# Substitutions in an antibody Fv against a LytTR-type protein

The target is an HTH LytTR-type domain-containing protein from Bacteroidota.

Target sequence: MQSFFFIHLKGKFVRIDVKDIRYALSVAHHVKICVEQGTFIPHLSLKQLETILPVKSFCRVNRGTLVALNRIISFDKDEVVLKDIRFSFGDKYRKELEGKITVMLHQGGSSVKDVQSVAKKTSCAFQE

Starting Fv, with VH and VL each numbered sequentially: VH: QVQLQQWGAGLLKPSETLSLTCGVYGESISGQLWSWVRQPPGKRLEWIGEITDSGYSLYHPSLKSRVTISLDMSKNQFSLNLTSVTAADTAVYFCARNSVESLFALDPWGQGTLVTVSS VL: DIQMTQSPSFVSASVGDRVTITCRASQGINNQLAWYQQKPGKAPKLVIYAASSLQSGVPSRFSGSGSGTEFTLTISSLQPEDFATYYCQHLIHIPSFGQGTKLEIK

Here is the predicted structure of the unmutated complex.
Amino acid sequence: MQSFFFIHLKGKFVRIDVKDIRYALSVAHHVKICVEQGTFIPHLSLKQLETILPVKSFCRVNRGTLVALNRIISFDKDEVVLKDIRFSFGDKYRKELEGKITVMLHQGGSSVKDVQSVAKKTSCAFQE
Amino acid sequence: QVQLQQWGAGLLKPSETLSLTCGVYGESISGQLWSWVRQPPGKRLEWIGEITDSGYSLYHPSLKSRVTISLDMSKNQFSLNLTSVTAADTAVYFCARNSVESLFALDPWGQGTLVTVSS
Amino acid sequence: DIQMTQSPSFVSASVGDRVTITCRASQGINNQLAWYQQKPGKAPKLVIYAASSLQSGVPSRFSGSGSGTEFTLTISSLQPEDFATYYCQHLIHIPSFGQGTKLEIK
Repeated sequence: MQSFFFIHLKGKFVRIDVKDIRYALSVAHHVKICVEQGTFIPHLSLKQLETILPVKSFCRVNRGTLVALNRIISFDKDEVVLKDIRFSFGDKYRKELEGKITVMLHQGGSSVKDVQSVAKKTSCAFQE
Repeated sequence: QVQLQQWGAGLLKPSETLSLTCGVYGESISGQLWSWVRQPPGKRLEWIGEITDSGYSLYHPSLKSRVTISLDMSKNQFSLNLTSVTAADTAVYFCARNSVESLFALDPWGQGTLVTVSS
Repeated sequence: DIQMTQSPSFVSASVGDRVTITCRASQGINNQLAWYQQKPGKAPKLVIYAASSLQSGVPSRFSGSGSGTEFTLTISSLQPEDFATYYCQHLIHIPSFGQGTKLEIK
């Protein structure tokens, strides 16, 4: 089970613990990796970072942003909200997020737009 | 060489909307990180927020209910809207780039725009 | 929220003097600190980033040091153009600035 990795920054290797990552975003030719107590800015692509992170713990929410699922506070059709930060929510990424989380619908209440289609089975069901 | 120039109305009445624009010259705004900062007269700099064209934005919690930062990719500009202004919003407003080369410190800055909200 | 406290608030000094300005963070920010110089009526200019890295085009008489919670900006031999207000800024999540240190000619 990979719990940490190293990034190359100006000639040295710096440790990043996966549990500390809140989000990562692509800026220019760098990835801004935001952890609880700091920021790292390696010369990497977001795609390279995605290949080493646990697929069940992280989700791309738009073309330039990857978020830790356990850091999401709320979301709607337009944005994903973490503590003190908001990201635009791209339509292409909605199904991936829905497949990784469980949404409880209000009984007789307002619809949640991310579940207007068939409810997801992957969070609560066994395959036949 | 990146240069930032800003414009917008400098005199507002209470309850109006502050609207400022920052033009970026010498570089595309695509894929970069852009900020607004303000400075009330005689007081410290106050960070307002930042944005990218990929769907990321971050606003100061004290302002997030009233502030919007937007990008116009076709004009290579970004803007600040602050609704329901009061005299407390009187400040010089600056746009700035979060420089990757300087590990996201702000460089360069726009020239500043004094916005006065009448009492 | 991380609070930034500068000291002193005000320095009166002569050309040629060595001046040190300090900045304290209320919690650790590693090296994610910048120093800015601001003259009246003008936008701030970046002087130091990453606590100790000199911005391109800034004279070598400026230096920065520190990590964690305590940081300093030093001007080794003041020049007339160095009289300004200096601000530190942390870059963790919601950035914030110190209250400033005004450096005036004696």

All structures and binding effects here are computed, and it would take experiments to confirm them.

## VH F104R

VH F104, in CDR-H3, rests against target V27, K32 and I41. Would an arginine here be worth keeping for binding?

Prediction: No, predicted binding declines sharply. The variant has no reliable modelled pose, so its contacts are unknown. A positive charge plausibly suits neither the two hydrophobic side chains nor the lysine. The starting design remains the template, the best design so far, on which each new variant is built.

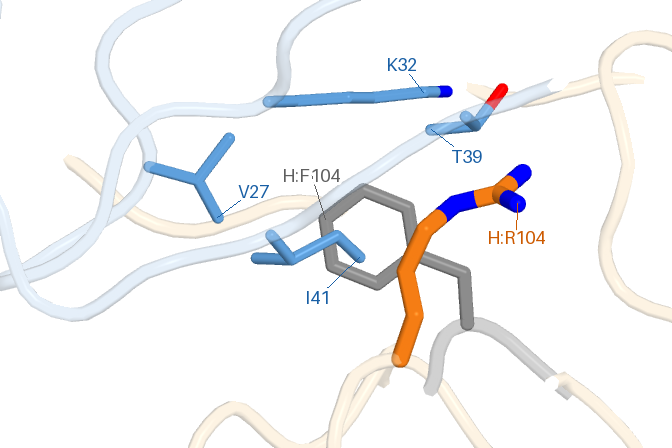
VH F104R, with the old side chain in gray, the new one in orange and target V27, K32, T39 and I41 in blue. Dashes in these pictures mark polar contacts in a single prediction; the description keeps to bonds found in a majority of the models.

## VH S54Q + VH V100P + VL L91Y

VH S54 lies against target R63 and VH V100 against target H30, while VL L91 grazes target T39. What happens to binding with glutamine, proline and tyrosine in their places?

Prediction: Binding probably deteriorates a great deal, and the template stays. The complex cannot be modelled with confidence, and no single substitution can be blamed.

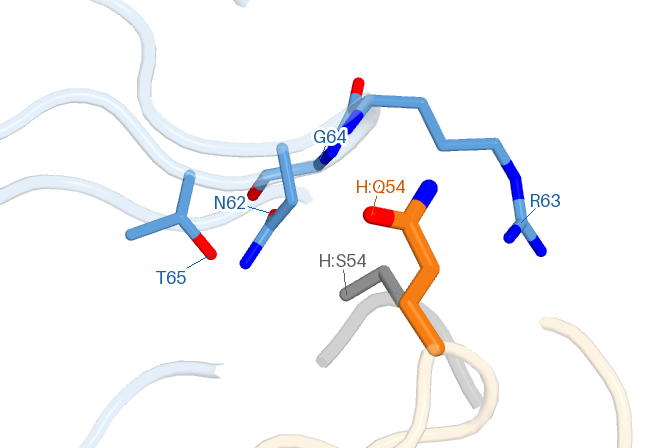
VH S54Q laid onto the template's pose, with target N62, R63, G64 and T65.

## VH F104G

Glycine removes the VH F104 ring that covers target V27, K32 and I41. Does this variant gain or lose affinity compared with the template?

Prediction: It gains predicted affinity and becomes the template. VH G104 only brushes target I41, but VH V100 now reaches target V27, A28 and I41. Removing the ring may let CDR-H3 settle differently, so that another residue covers the hydrophobic patch.

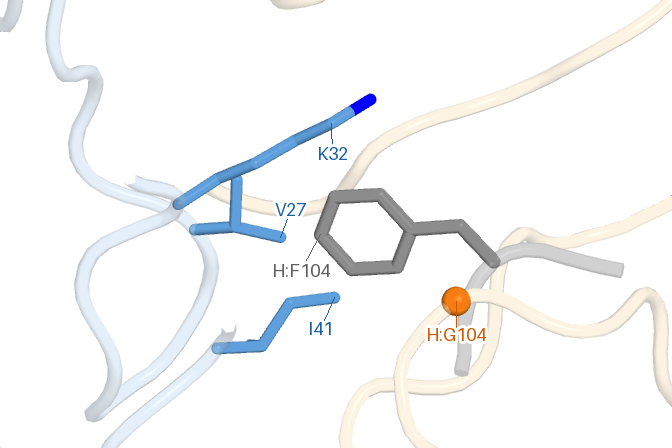
VH F104G with target V27, K32 and I41.

## VH L33P + VH V100I

VH L33, in CDR-H1, touches target V27, and VH V100 meets target V27, A28, H30 and I41. How would you characterise the impact of proline and isoleucine on the bound state?

Prediction: The modelled bound state is strongly destabilised, and the pair is dropped. No dependable pose emerges. Proline could distort CDR-H1, or the larger isoleucine could crowd its site.

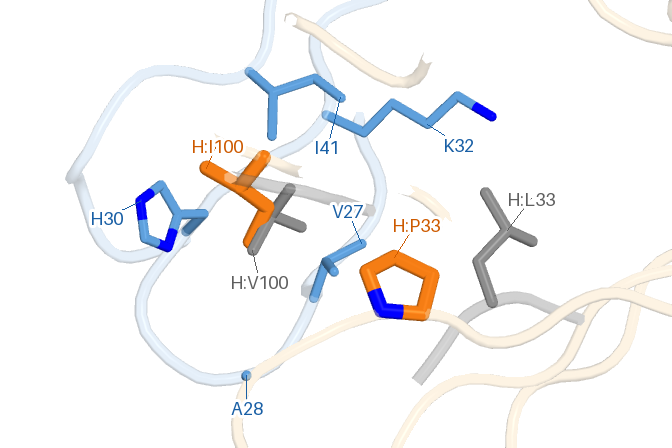
VH L33P + VH V100I with target V27, A28, H30, K32 and I41.

## VH Y56F

VH Y56, in CDR-H2, nestles against target Y23, L25, I85 and F87. In which direction does removing its hydroxyl shift affinity?

Prediction: Downward; affinity likely drops steeply, so tyrosine stays. Phenylalanine keeps the ring, which suggests that hydrophobic packing alone is not enough here. Without a trustworthy pose, the hydroxyl's role is unexplained.

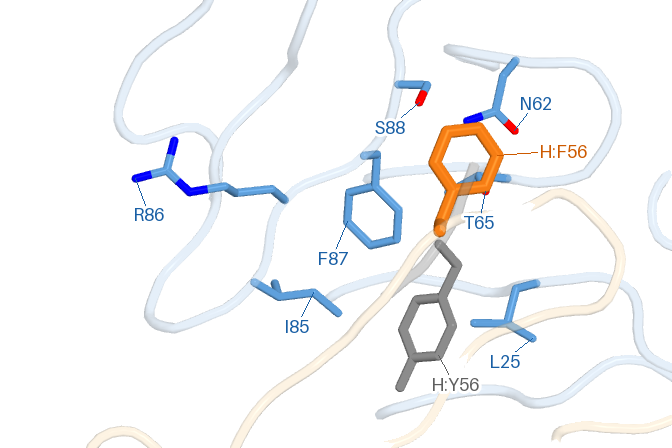
VH Y56F laid onto the template's pose, with target residues including L25, N62, T65, I85 and F87.

## VH Y56L + VH G104F + VL Q32N

VH Y56 contacts target Y23, L25, I85 and F87, and VH G104 skims target I41. VL Q32 lies against target G38 and T39, hydrogen-bonding to the latter's backbone and side chain. Would these three substitutions be worth keeping?

Prediction: No, computed binding declines greatly, with no reliable pose. The variant removes the tyrosine and reverses the favorable glycine substitution. Either could explain the loss, so little can be inferred about VL Q32N.

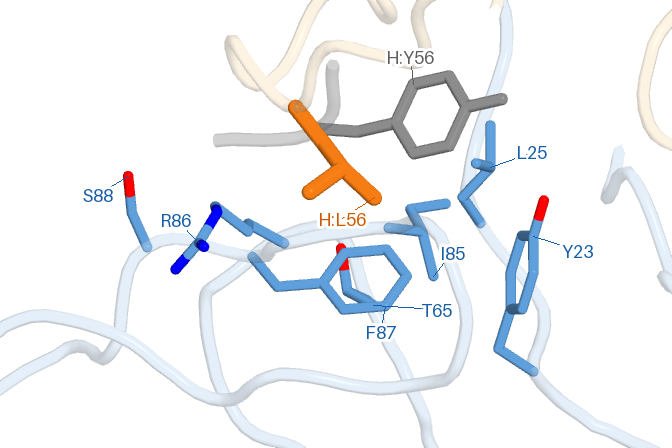
VH Y56L laid onto the template's pose, with target residues including Y23, L25, I85 and F87.

## VH S54Q + VH N98F + VH V100P

VH S54 touches target R63 and hydrogen-bonds through its backbone to target N62. In CDR-H3, VH N98 has no lasting contact, while VH V100 meets target V27, A28, H30 and I41. What happens to binding when all three change?

Prediction: Binding probably improves, and all three enter the template. VH F98 packs against target V27, K32 and I41, while VH P100 keeps target V27 and H30. VH Q54 retains the serine's contacts and adds packing on target G64 and a hydrogen bond to its backbone. VL H93 loses a hydrogen bond to the backbone of target E36.

The new ring covers the patch once held by VH F104, perhaps from a better position, though its contribution is not isolated. The other two substitutions appeared earlier in an unfavorable variant, so that result evidently depended on VL L91Y or on the surrounding sequence.

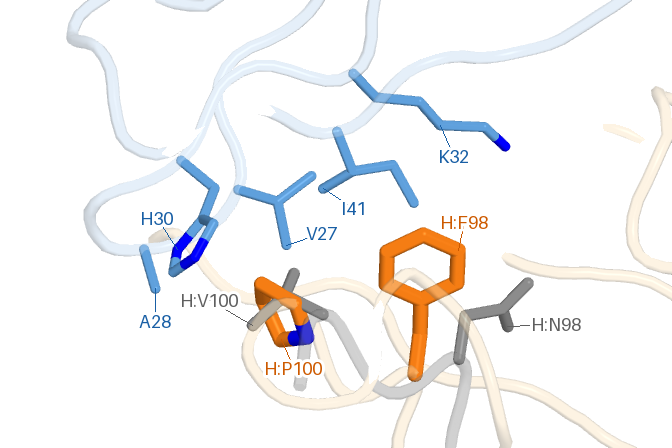
VH N98F + VH V100P with target V27, A28, H30, K32 and I41.

## VH L103G + VL Q32N

VH L103, in CDR-H3, leans on target K10. VL Q32, in CDR-L1, touches target T39 and hydrogen-bonds to its backbone. Does shrinking both gain or lose affinity?

Prediction: The variant gains predicted affinity and becomes the template. VL N32 keeps the hydrogen bond, and VH G103 just reaches target I41. The VH G55 backbone gains a hydrogen bond to target N62, VH L58 meets target I85, and VL H93 meets target D84, while VL Y49 loses its packing on target K10. These scattered changes suggest that the smaller residues let the Fv reseat itself.

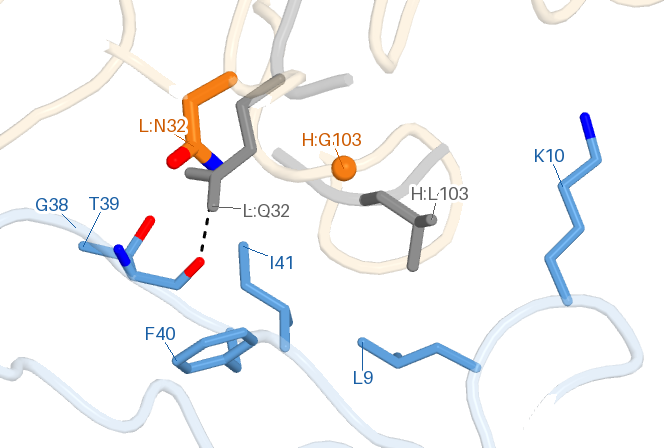
VH L103G + VL Q32N with target L9, K10 and G38 through I41.

## VH D53G + VL N32H

VH D53, in CDR-H2, forms a salt bridge with target R63, and VL N32 bonds to the backbone of target T39. How do glycine and histidine affect the bound state?

Prediction: The modelled bound state is destabilised, and neither is kept. VL H32 preserves the hydrogen bond and adds packing on target T39, but VH G53 makes no lasting contact. VH G55 also loses target N62, and VL H93 loses target D84. The missing salt bridge is the likeliest cause.

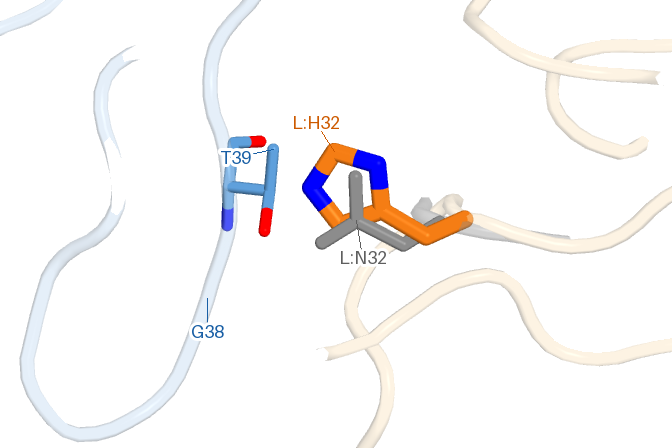
VL N32H with target G38 and T39.

## VH Y56G + VL N32Y + VL L91V

VH Y56 covers target L25, I85 and F87. VL N32 bonds to the backbone of target T39, a residue that VL L91 grazes. Which way does this combination shift affinity?

Prediction: Downward; affinity likely drops far below the template's. VL Y32 packs against target L9, F40 and I41 and bonds to the I41 backbone, while VL V91 still grazes target T39. VL A50 and VL S52 gain hydrogen bonds to target K10, and VH T52 meets target L25. However, VH G56 scarcely reaches target R86 and F87. The added contacts apparently cannot make up for the lost ring.

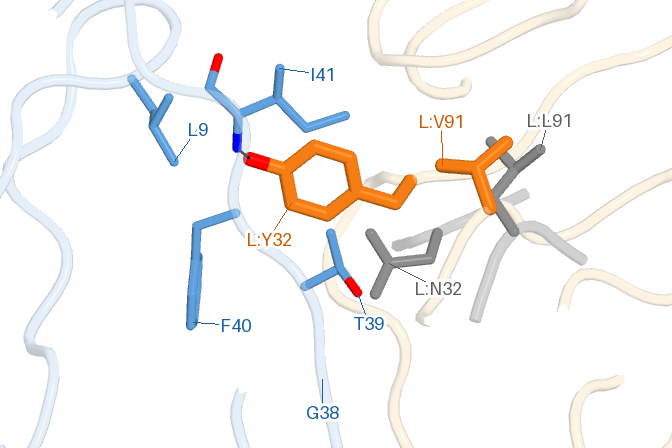
VL N32Y + VL L91V with target L9 and G38 through I41.

## VH P100G + VL S53A

VH P100 sits against target V27 and H30, and VL S53, in CDR-L2, hydrogen-bonds to target K10. Would glycine and alanine be worth adopting?

Prediction: No, predicted binding declines markedly. VH G100 trades the packing for a backbone hydrogen bond to target H30, and VL A53 has no stable contact. A looser CDR-H3, reduced packing and the missing serine hydroxyl may all contribute.

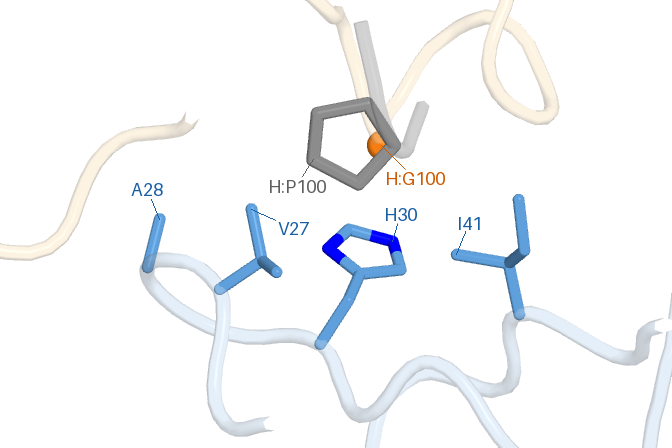
VH P100G with target V27, A28, H30 and I41.

## VH Y56L + VL Y49R

VH Y56 rests on target L25, I85 and F87, while framework residue VL Y49 lightly touches target K10. What happens to binding with leucine and arginine?

Prediction: Binding probably deteriorates severely, and the template stays. No convincing pose is found. Leucine may be a poor stand-in for the flat, hydroxyl-bearing ring, and arginine may repel the target's lysine.

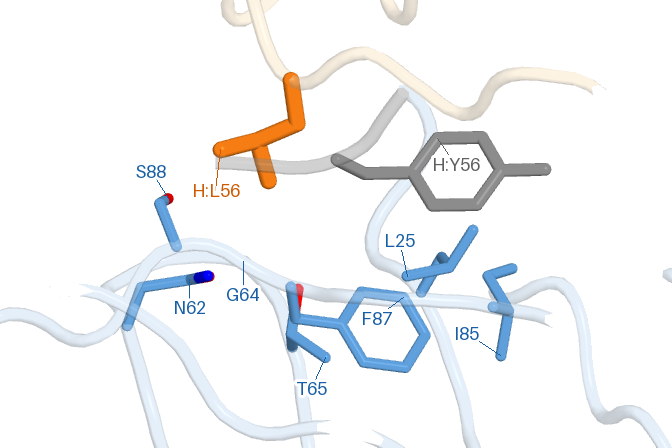
VH Y56L with target residues including L25, I85 and F87.

## VH Q32T + VH F98W + VL Y49P

VH F98 packs against target V27, K32 and I41. VH Q32 only brushes target A28, as VL Y49 does target K10. Does this variant gain or lose affinity?

Prediction: It loses much of its predicted affinity and is set aside. VH W98 keeps the same partners, VH T32 grazes target V27, and VL P49 has no lasting contact. These small contact changes do not explain the loss, though proline might disturb the framework or tryptophan might fit less well.

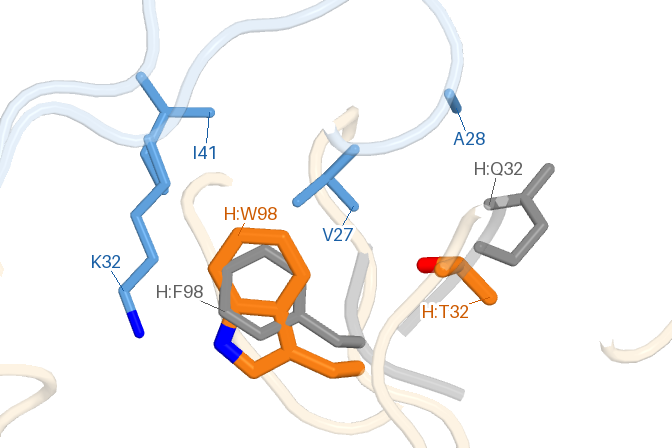
VH Q32T + VH F98W with target V27, A28, K32 and I41.

## VH P100I + VL I92L

VH P100 contacts target V27 and H30, and VL I92, in CDR-L3, lies over target G38. How would you characterise the impact of isoleucine and leucine on the bound state?

Prediction: The computed bound state is greatly destabilised, with no reliable pose, and the template stays. Both variants carrying VH I100 fare badly, hinting that it fits poorly, but each includes a second substitution.

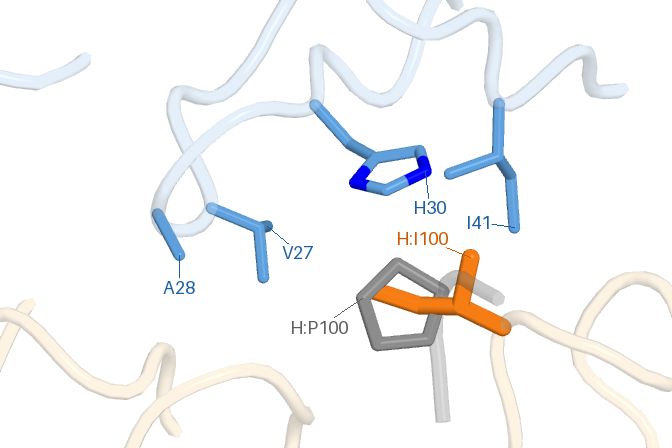
VH P100I with target V27, A28, H30 and I41.

## VH G31Y + VH S57T

VH G31, in CDR-H1, shares a backbone-to-backbone hydrogen bond with target A28, and VH S57 skims target R86. In which direction do the larger residues shift affinity?

Prediction: Downward; affinity likely drops sharply, and neither is kept. VH Y31 retains the backbone bond and adds packing and a hydrogen bond with target R63. VH T57 brushes target I85 and R86, and VH Q54 bonds to the backbone of target G64. Yet VH G55 loses its hydrogen bonds to target N62 and S88, and VL N32 loses its bond to target T39. The added bulk may push the Fv off these anchors.

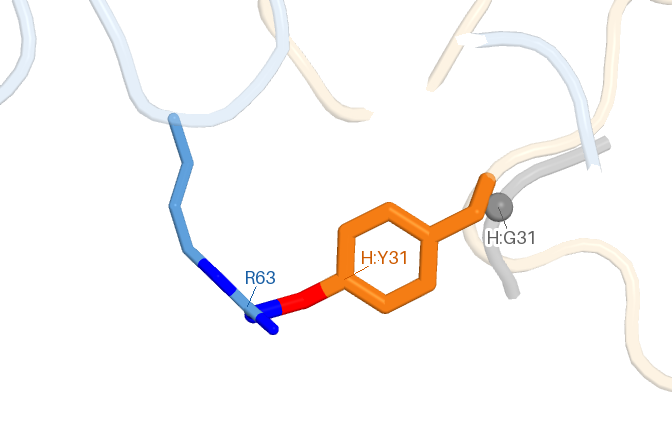
VH G31Y with target R63.

## VL N32K + VL S53N

VL N32 hydrogen-bonds to the backbone of target T39, and VL S53 to target K10. Would lysine and asparagine be worth keeping?

Prediction: No, binding is expected to decline. VL K32 keeps its bond, but VL N53 hardly reaches target K10. VH G55 loses target N62, and VL H93 loses target D84. The lost hydrogen bonds may be responsible, perhaps along with the added positive charge.

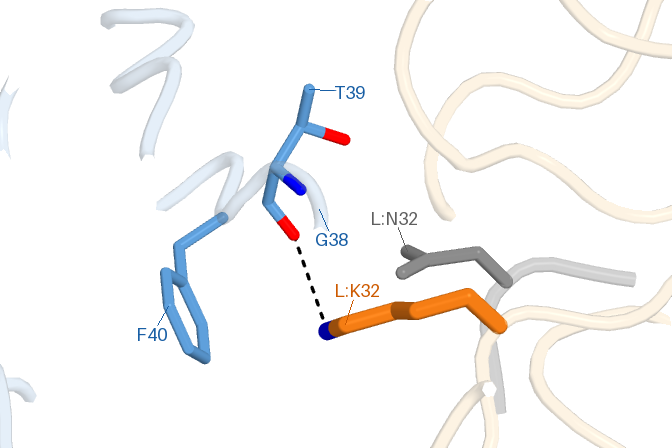
VL N32K with target G38, T39 and F40.

## VH Y56F + VH F98S + VL N32D

VH Y56 covers target L25, I85 and F87, VH F98 covers target V27, K32 and I41, and VL N32 bonds to the backbone of target T39. What happens to binding when all three are replaced?

Prediction: Binding probably deteriorates greatly, and the template stays. There is no dependable pose to inspect. VH Y56F was already unfavorable alone, and serine at VH 98 probably leaves a hydrophobic patch poorly covered.

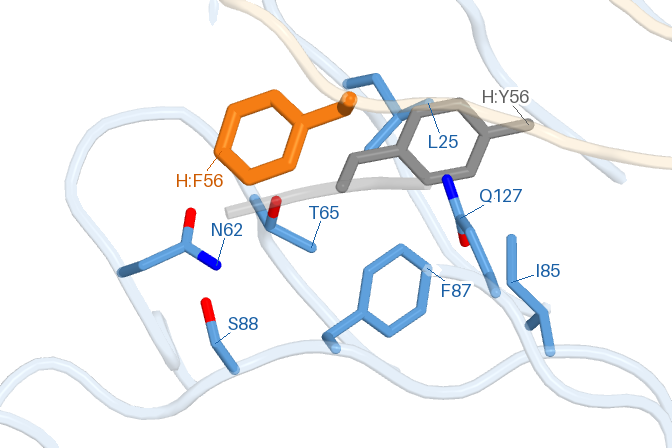
VH Y56F with target residues including L25, I85 and F87.

## The final design and what this target wants

The best design carries VH S54Q + VH N98F + VH V100P + VH L103G + VH F104G + VL Q32N. It is predicted to bind far better than the starting Fv, and its interface is modelled with moderate confidence.

Final sequence: VH: QVQLQQWGAGLLKPSETLSLTCGVYGESISGQLWSWVRQPPGKRLEWIGEITDQGYSLYHPSLKSRVTISLDMSKNQFSLNLTSVTAADTAVYFCARFSPESGGALDPWGQGTLVTVSS VL: DIQMTQSPSFVSASVGDRVTITCRASQGINNNLAWYQQKPGKAPKLVIYAASSLQSGVPSRFSGSGSGTEFTLTISSLQPEDFATYYCQHLIHIPSFGQGTKLEIK

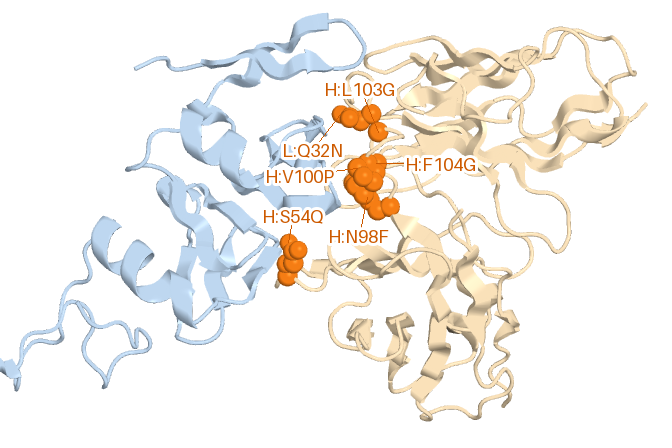
The final complex, with the target in pale blue, the Fv in pale orange and the side chains that differ from the start as orange spheres.

The predictions favor an aromatic ring on each of two patches on the target's strands. Tyrosine at VH 56 covers target L25, I85 and F87, and every variant replacing it fares far worse, even with phenylalanine as the only change. Phenylalanine at VH 98 covers target V27, K32 and I41, alongside proline at VH 100 against target V27 and H30. Glycine is favored at VH 104 and, together with VL N32, at VH 103, probably because small residues let the loop settle.

Around these patches, the favored design keeps acidic VH E50 and VH D53 paired with target K32 and R63. Glycines at VH 31 and VH 55 bond backbone to backbone with target A28 and S88, and VH Q54 rests on target G64. Compact polar side chains at VL 32 and VL 53 hydrogen-bond to target T39 and K10.

The predictions argue against replacing VH Y56 or placing a bulky or positively charged residue at VH 104. Less certainly, because the substitutions came in groups, they disfavor removing the VH D53 salt bridge, enlarging VH G31, replacing VH F98, VH P100 or VL S53, and putting proline at VH 33 or VL 49. Overall, they favor preserving the existing anchors over adding contacts at their expense.